# Substitutions in a minibinder against a GRAM domain-containing protein

The target is a GRAM domain-containing protein from Mesangiospermae.

Target sequence: MTLSETVKGKLSLGARILQAGGIEKIFRRYFSVNKGEKLLKACQCYLSTTSGPIAGLLFISSEKIAFRSDRPIICTSPKGDLIRVPYKVSIPLRKIKRVCPSENVNKPNQKYAQIVTVDGYEFWFMGFVSYQRSFKYLQQVIYESEMSS

Starting binder: NNLIYFDPEEMRKKLREALKKNHPEYSDEEIEEKVDNFMEIYGEDDGQFSEEELIDMVLYLKNRLGISPESIIEFFDSLLAAAQ

The two are predicted to dock like this:
Amino acid sequence: MTLSETVKGKLSLGARILQAGGIEKIFRRYFSVNKGEKLLKACQCYLSTTSGPIAGLLFISSEKIAFRSDRPIICTSPKGDLIRVPYKVSIPLRKIKRVCPSENVNKPNQKYAQIVTVDGYEFWFMGFVSYQRSFKYLQQVIYESEMSS
Amino acid sequence: NNLIYFDPEEMRKKLREALKKNHPEYSDEEIEEKVDNFMEIYGEDDGQFSEEELIDMVLYLKNRLGISPESIIEFFDSLLAAAQ
Repeated sequence: MTLSETVKGKLSLGARILQAGGIEKIFRRYFSVNKGEKLLKACQCYLSTTSGPIAGLLFISSEKIAFRSDRPIICTSPKGDLIRVPYKVSIPLRKIKRVCPSENVNKPNQKYAQIVTVDGYEFWFMGFVSYQRSFKYLQQVIYESEMSS
Repeated sequence: NNLIYFDPEEMRKKLREALKKNHPEYSDEEIEEKVDNFMEIYGEDDGQFSEEELIDMVLYLKNRLGISPESIIEFFDSLLAAAQ
């Protein structure tokens, strides 16, 4: 590896470190972050809903799994007005009972990470860039949270 | 979609070095456990990583393992040099 390539590698790595810090700031902007809570991973994915998939960012922190839609969704107010609201999900790790892999039988390569809460709610995340690493990451974080409680 | 290769054996070696430097209080057993957990996620797929996955690894090293920015740079620089 030449000196120029080594310098380019260092500049590219420096950019990745800055991007990690920027993602941490975005997480703190969107969600309440406790003292000592750390962002572990952020990934683009979709949350499956009855109205179809919603594109957004999934954050995995030391305390929760949090999702925010890329765009506001349109809801109807009690008076019938159309309003724009961000779609947000926040699931404390202590409330997660399990995470399960799942596949769409009719659409090959549509893989899901299903999160089941202790009170029976289910969240279906899909469309990960790297499904296997993302799913293993979720498993590891949830397991570690169980062992420390 | 540029892929960067890191040799899994070098990843283990350099991660041990970073953990020992940043956490002199860890036992060898604690260090090996943390290396194993890291490699459970990043030790597969023939050692190939996208730029997005490098950002994930930075967050892991920084926030899960408590490794300094300087040692994170050393970790990746050493792996890039070993990829020759």

However plausible, all structures and binding effects here are computed predictions, not measurements.

## E51V and R64I

Problem: My budget covers only variants that improve binding. Does E51V with R64I qualify?

Solution: It doesn't; predicted binding falls far below that of the starting binder, which stays the baseline. Binder helix 3 normally forms salt bridges from E51 to target R16 and from R64 to target E144. Neither nonpolar replacement can do so, which may explain why no reliable docking emerges.

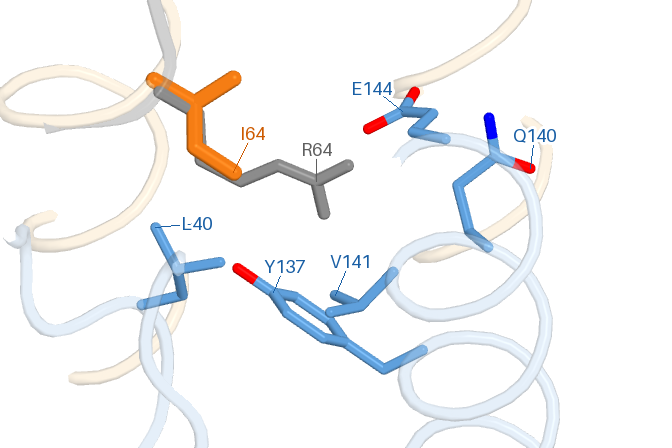
R64I, old side chain gray and new orange, with target L40, Y137, Q140 and E144 in blue. Here and below, any dashes link polar atoms that lie close in one sampled model; the text goes by what most predictions agree on, which may be fewer bonds.

## E53L and L59Y

Problem: Is E53L with L59Y deleterious to binding?

Solution: Yes, it is predicted to be deleterious. Binder L53 still touches target R133 but loses the salt bridge. Binder Y59 meets target G21, I23 and L39 instead of A20, E24 and L40, and the binder shifts, perhaps to accommodate the ring.

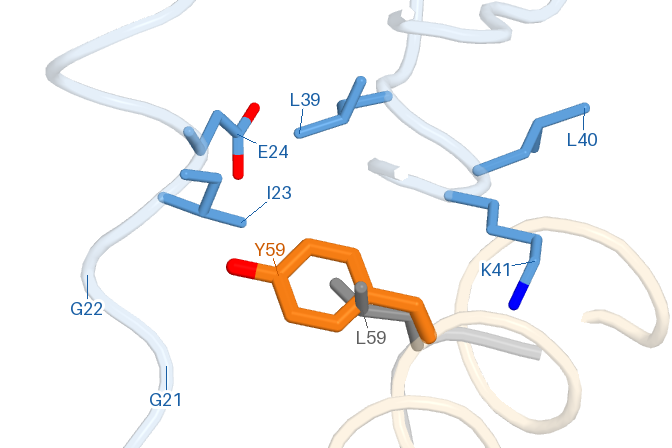
L59Y with target G21, I23, E24 and L39.

## E44I and N63D

Problem: Suppose E44I and N63D were present. Would the binder be poorer?

Solution: Yes, far poorer in the prediction, with no dependable placement. The binder's loop gives up its salt bridge to target K136. Binder N63 hydrogen-bonds to target E24 and the L39 backbone, where aspartate, unable to donate, would probably be repelled.

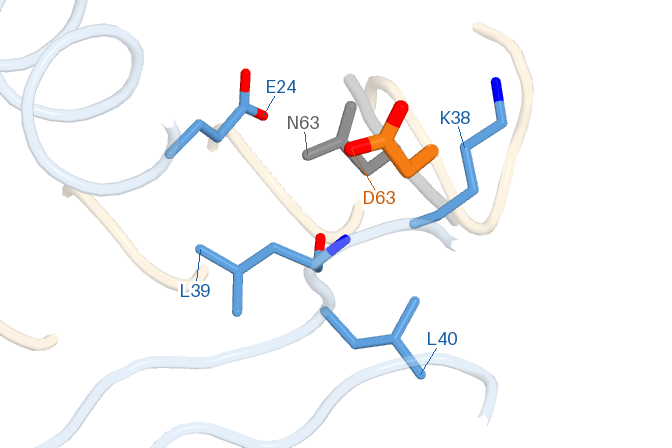
N63D with target E24, K38 and L39.

## E40V and I41V

Problem: If E40V and I41V were adopted, would they be worth keeping?

Solution: No, predicted binding declines sharply. In binder helix 2, V40 loses the hydrogen bond to target Q140, while the shorter V41 reaches target Y137 but no longer Q140. New hydrogen bonds elsewhere apparently cannot compensate.

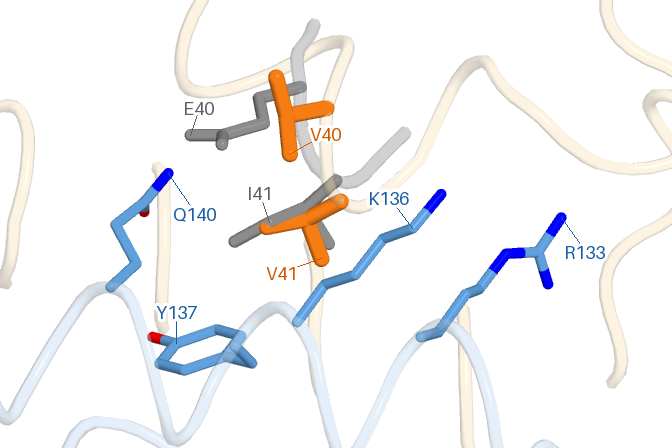
I41V and E40V with target K136, Y137 and Q140.

## I41D and D45Q

Problem: Is the I41D and D45Q variant worth pursuing?

Solution: No, it is predicted to bind far worse, and its position is uncertain. Charge replaces the isoleucine lying against target Y137 and Q140, and the binder's loop loses a salt bridge to target R133. Either could be responsible.

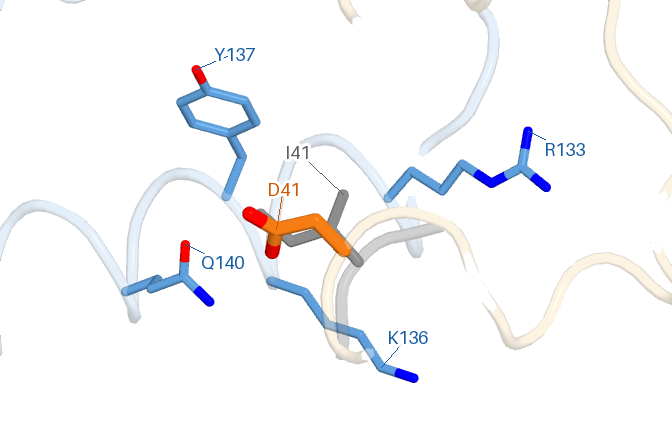
I41D, laid onto the baseline's pose, with target R133, Y137 and Q140.

## Y42F and R64I

Problem: I can afford only improvements. Does Y42F with R64I qualify?

Solution: It doesn't; computed binding drops steeply. Either ring at binder position 42 merely grazes the target. Binder I64 still touches target L40 but loses arginine's contacts with Y137, Q140 and E144, making it the likelier cause.

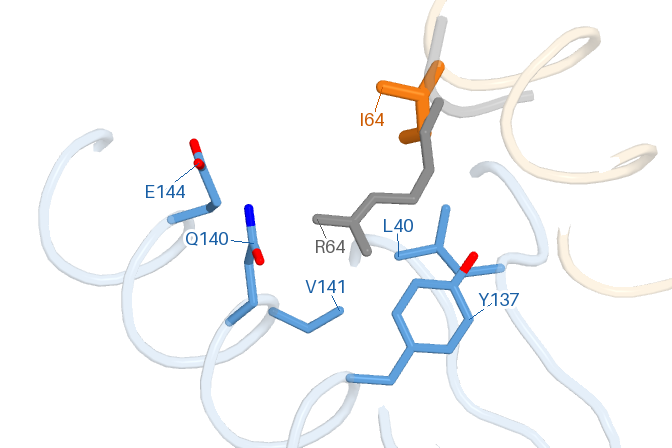
R64I with target L40, Y137, Q140 and E144.

## I41T and L59F

Problem: Is I41T with L59F deleterious?

Solution: Yes, severely so in the prediction, which yields no convincing complex. Threonine offers target Y137 less nonpolar surface, while phenylalanine may crowd leucine's place among target A20, E24 and L40.

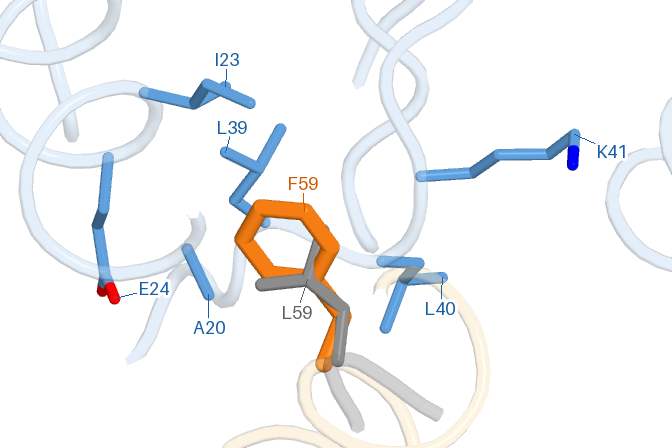
L59F with target A20, E24 and L40.

## N37S and E51D

Problem: Suppose N37S and E51D were present. Would the binder be poorer?

Solution: No, it is predicted to be better, and both substitutions enter the baseline. Binder S37 keeps the backbone hydrogen bond to target Q140, and D51 keeps the packing and salt bridge with target R16. Binder L80 newly touches target G9, but such similar contacts leave the gain largely unexplained.

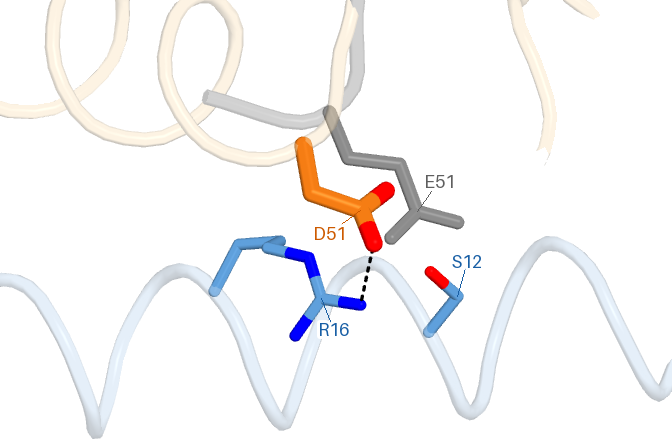
E51D with target S12 and R16.

## I41T and L80E

Problem: If adopted, would I41T and L80E be worth keeping?

Solution: No, modelled binding declines greatly, leaving no trustworthy arrangement. Binder I41 nestles among target R133, K136, Y137 and Q140, and binder L80 rests on target G9. More polar side chains probably suit these packing roles poorly.

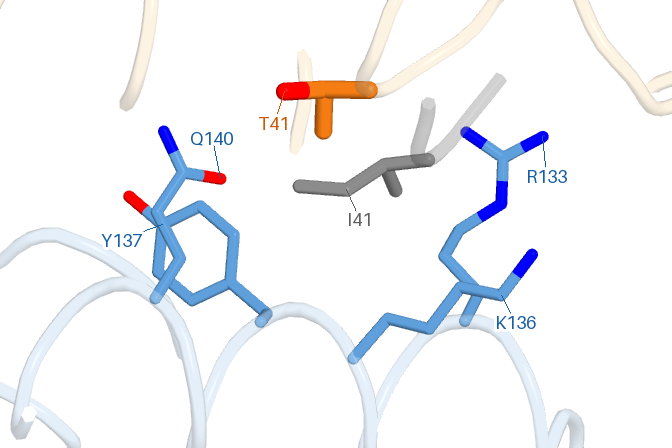
I41T with target R133, K136, Y137 and Q140.

## D45Y and L54Y

Problem: Is the D45Y and L54Y variant worth pursuing?

Solution: Not for binding; the prediction is about unchanged, so the baseline stays. Binder Y54 lies against target R16, as leucine does. Binder Y45 loses the salt bridge to target R133, a loss that new packing there by binder Y42 may offset.

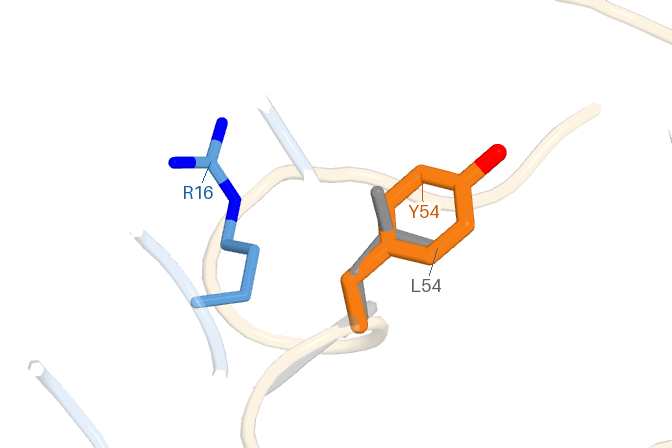
L54Y with target R16.

## D51V and F76Q

Problem: Only improved binding merits my budget. Does D51V with F76Q qualify?

Solution: It doesn't; predicted binding goes down. Binder V51 trades the salt bridge with target R16 for packing against V7 and K10. Binder Q76 leaves target L13 to hydrogen-bond with R16. Although binder D77 now pairs with that arginine, the exchange seems unfavorable.

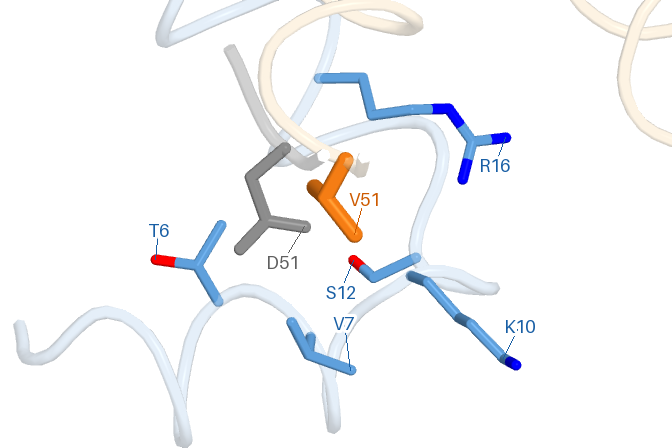
D51V with target V7, K10 and R16.

## F76D and L80M

Problem: Is F76D with L80M deleterious?

Solution: No, it is predicted to be advantageous, and both join the baseline. In binder helix 4, D76 retains contact with target L13 and adds hydrogen bonds to the backbone of S12, L13 and G14. A target helix begins here, so aspartate plausibly caps its exposed NH groups. Binder M80 touches target K10 instead of G9 and may also contribute.

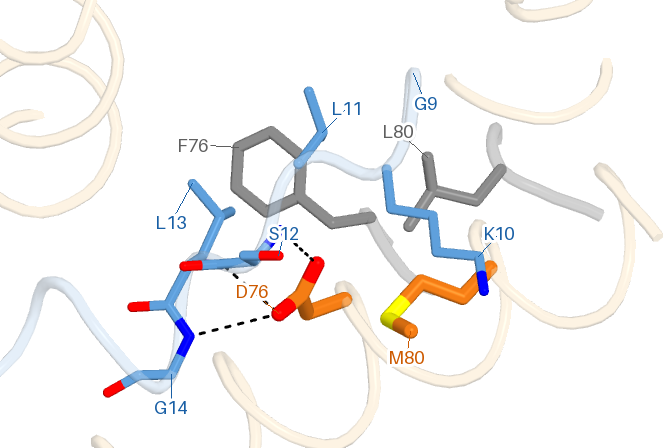
F76D and L80M with target K10, S12, L13 and G14.

## L54V and V58F

Problem: Suppose L54V and V58F were present. Would the binder be poorer?

Solution: Yes, it is expected to be poorer. The shorter binder V54 retains target R16 but loses L11 and L13. The bulkier binder F58 retains target L13 and I17 but loses R16 and A20. Shape, beyond hydrophobicity, seems to matter.

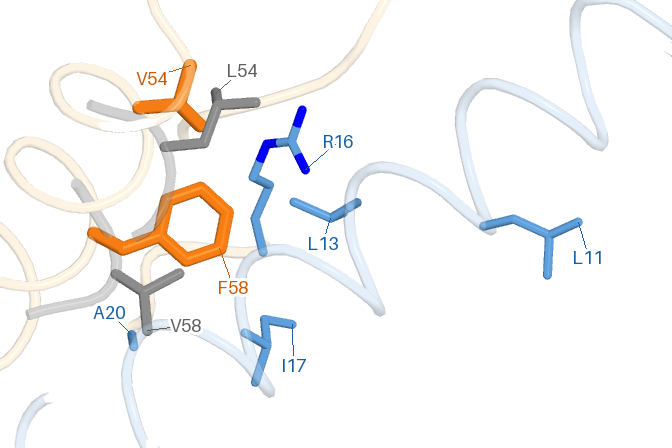
V58F and L54V with target L11, L13, R16, I17 and A20.

## I4Q and I41Q

Problem: If I4Q and I41Q were adopted, would they deserve keeping?

Solution: No, predicted binding declines sharply, and docking becomes unreliable. Binder I4 touches target K8 from a loop, while binder I41 fits against the target helix bearing Y137. Polar glutamine probably reproduces that packing poorly.

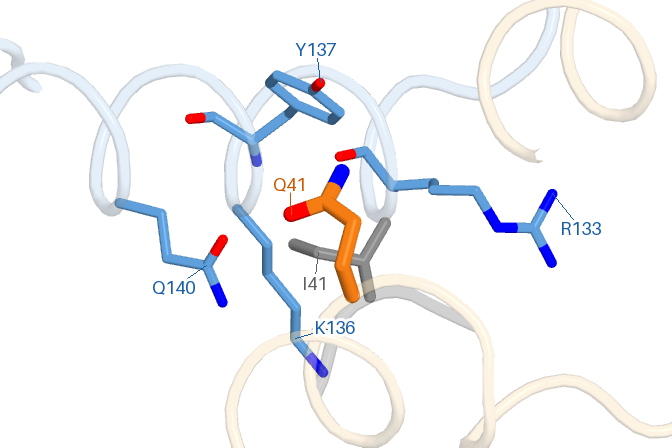
I41Q, laid onto the baseline's pose, with target R133, K136, Y137 and Q140.

## L54F and D76F

Problem: Is the L54F and D76F variant worth pursuing?

Solution: No, it binds worse in the model, and the binder shifts. Binder F76 touches target L13 but cannot make aspartate's hydrogen bonds, consistent with capping being useful. However, binder F54 also loses target L11 and L13, so the causes cannot be separated.

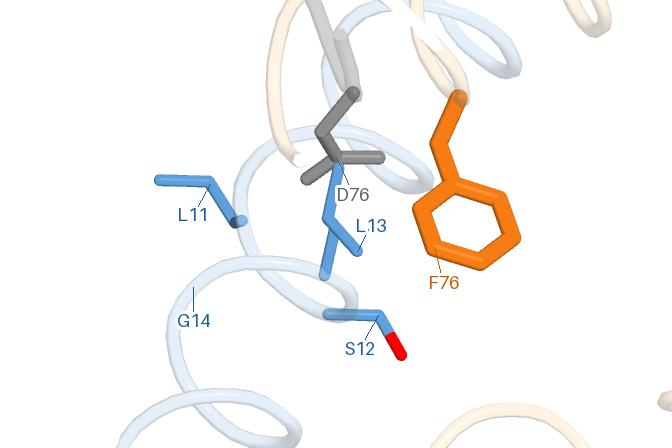
D76F with target S12, L13 and G14.

## E40F and D56S

Problem: I am funding only gains in binding. Does E40F with D56S qualify?

Solution: It doesn't; predicted binding plunges, with no settled placement. Phenylalanine cannot replace binder E40's hydrogen bond to target Q140. Binder D56 pairs with target K41 and hydrogen-bonds to the A42 backbone, a role for which serine lacks the charge and perhaps the reach.

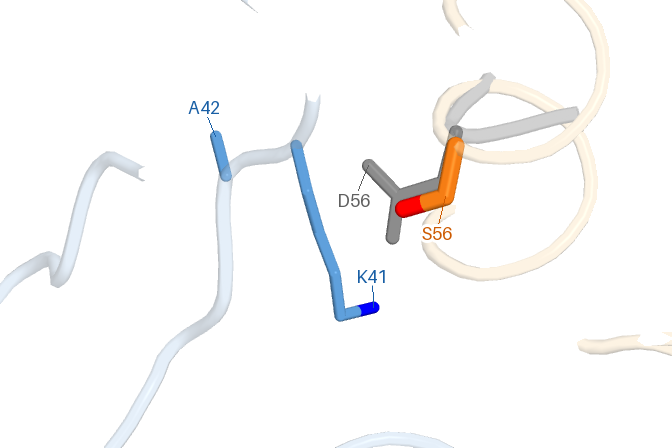
D56S, laid onto the baseline's pose, with target K41 and A42.

## F6I and L59E

Problem: Is F6I with L59E deleterious?

Solution: Yes, it is predicted to be highly deleterious, without a credible docking. Binder F6 only brushes target L11, so suspicion falls on L59E, which puts negative charge into a packed site beside target E24.

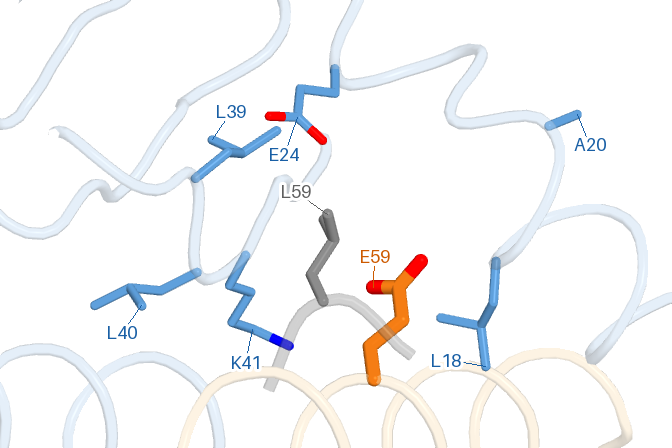
L59E with target A20, E24, L39 and L40.

## The design with N37S, E51D, F76D and L80M

The best design overall, predicted to bind better than the start: NNLIYFDPEEMRKKLREALKKNHPEYSDEEIEEKVDSFMEIYGEDDGQFSDEELIDMVLYLKNRLGISPESIIEFDDSLMAAAQ

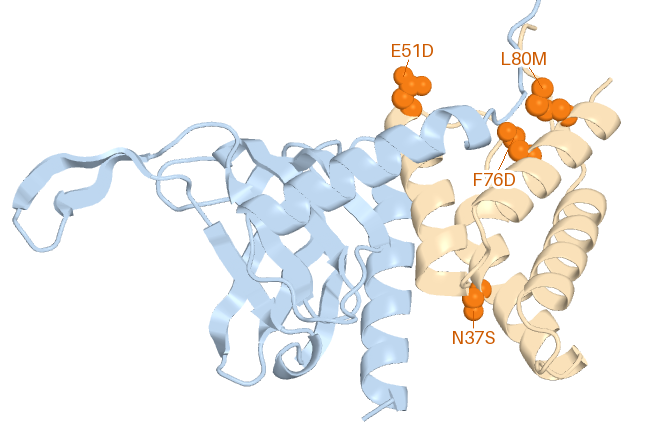
The final complex, target pale blue and binder pale orange, with side chains changed from the start as orange spheres.

## What this target wants

The predictions favor aliphatic packing: binder I41 against the target helix bearing Y137, and binder L54, I55, V58 and L59 along the target's L13 to E24 stretch. Around this, they favor acidic binder residues at 51, 53 and 56, facing target R16, R133 and K41 respectively. They also favor hydrogen bonds from binder E40 to target Q140 and from binder N63 to target E24, binder R64 opposite target E144, and binder D76 at the target's S12 to G14 backbone.

They disfavor smaller or polar residues at binder position 41, rings or negative charge at 59, and isoleucine at 64. Because substitutions come in pairs throughout, each single-position preference remains an inference.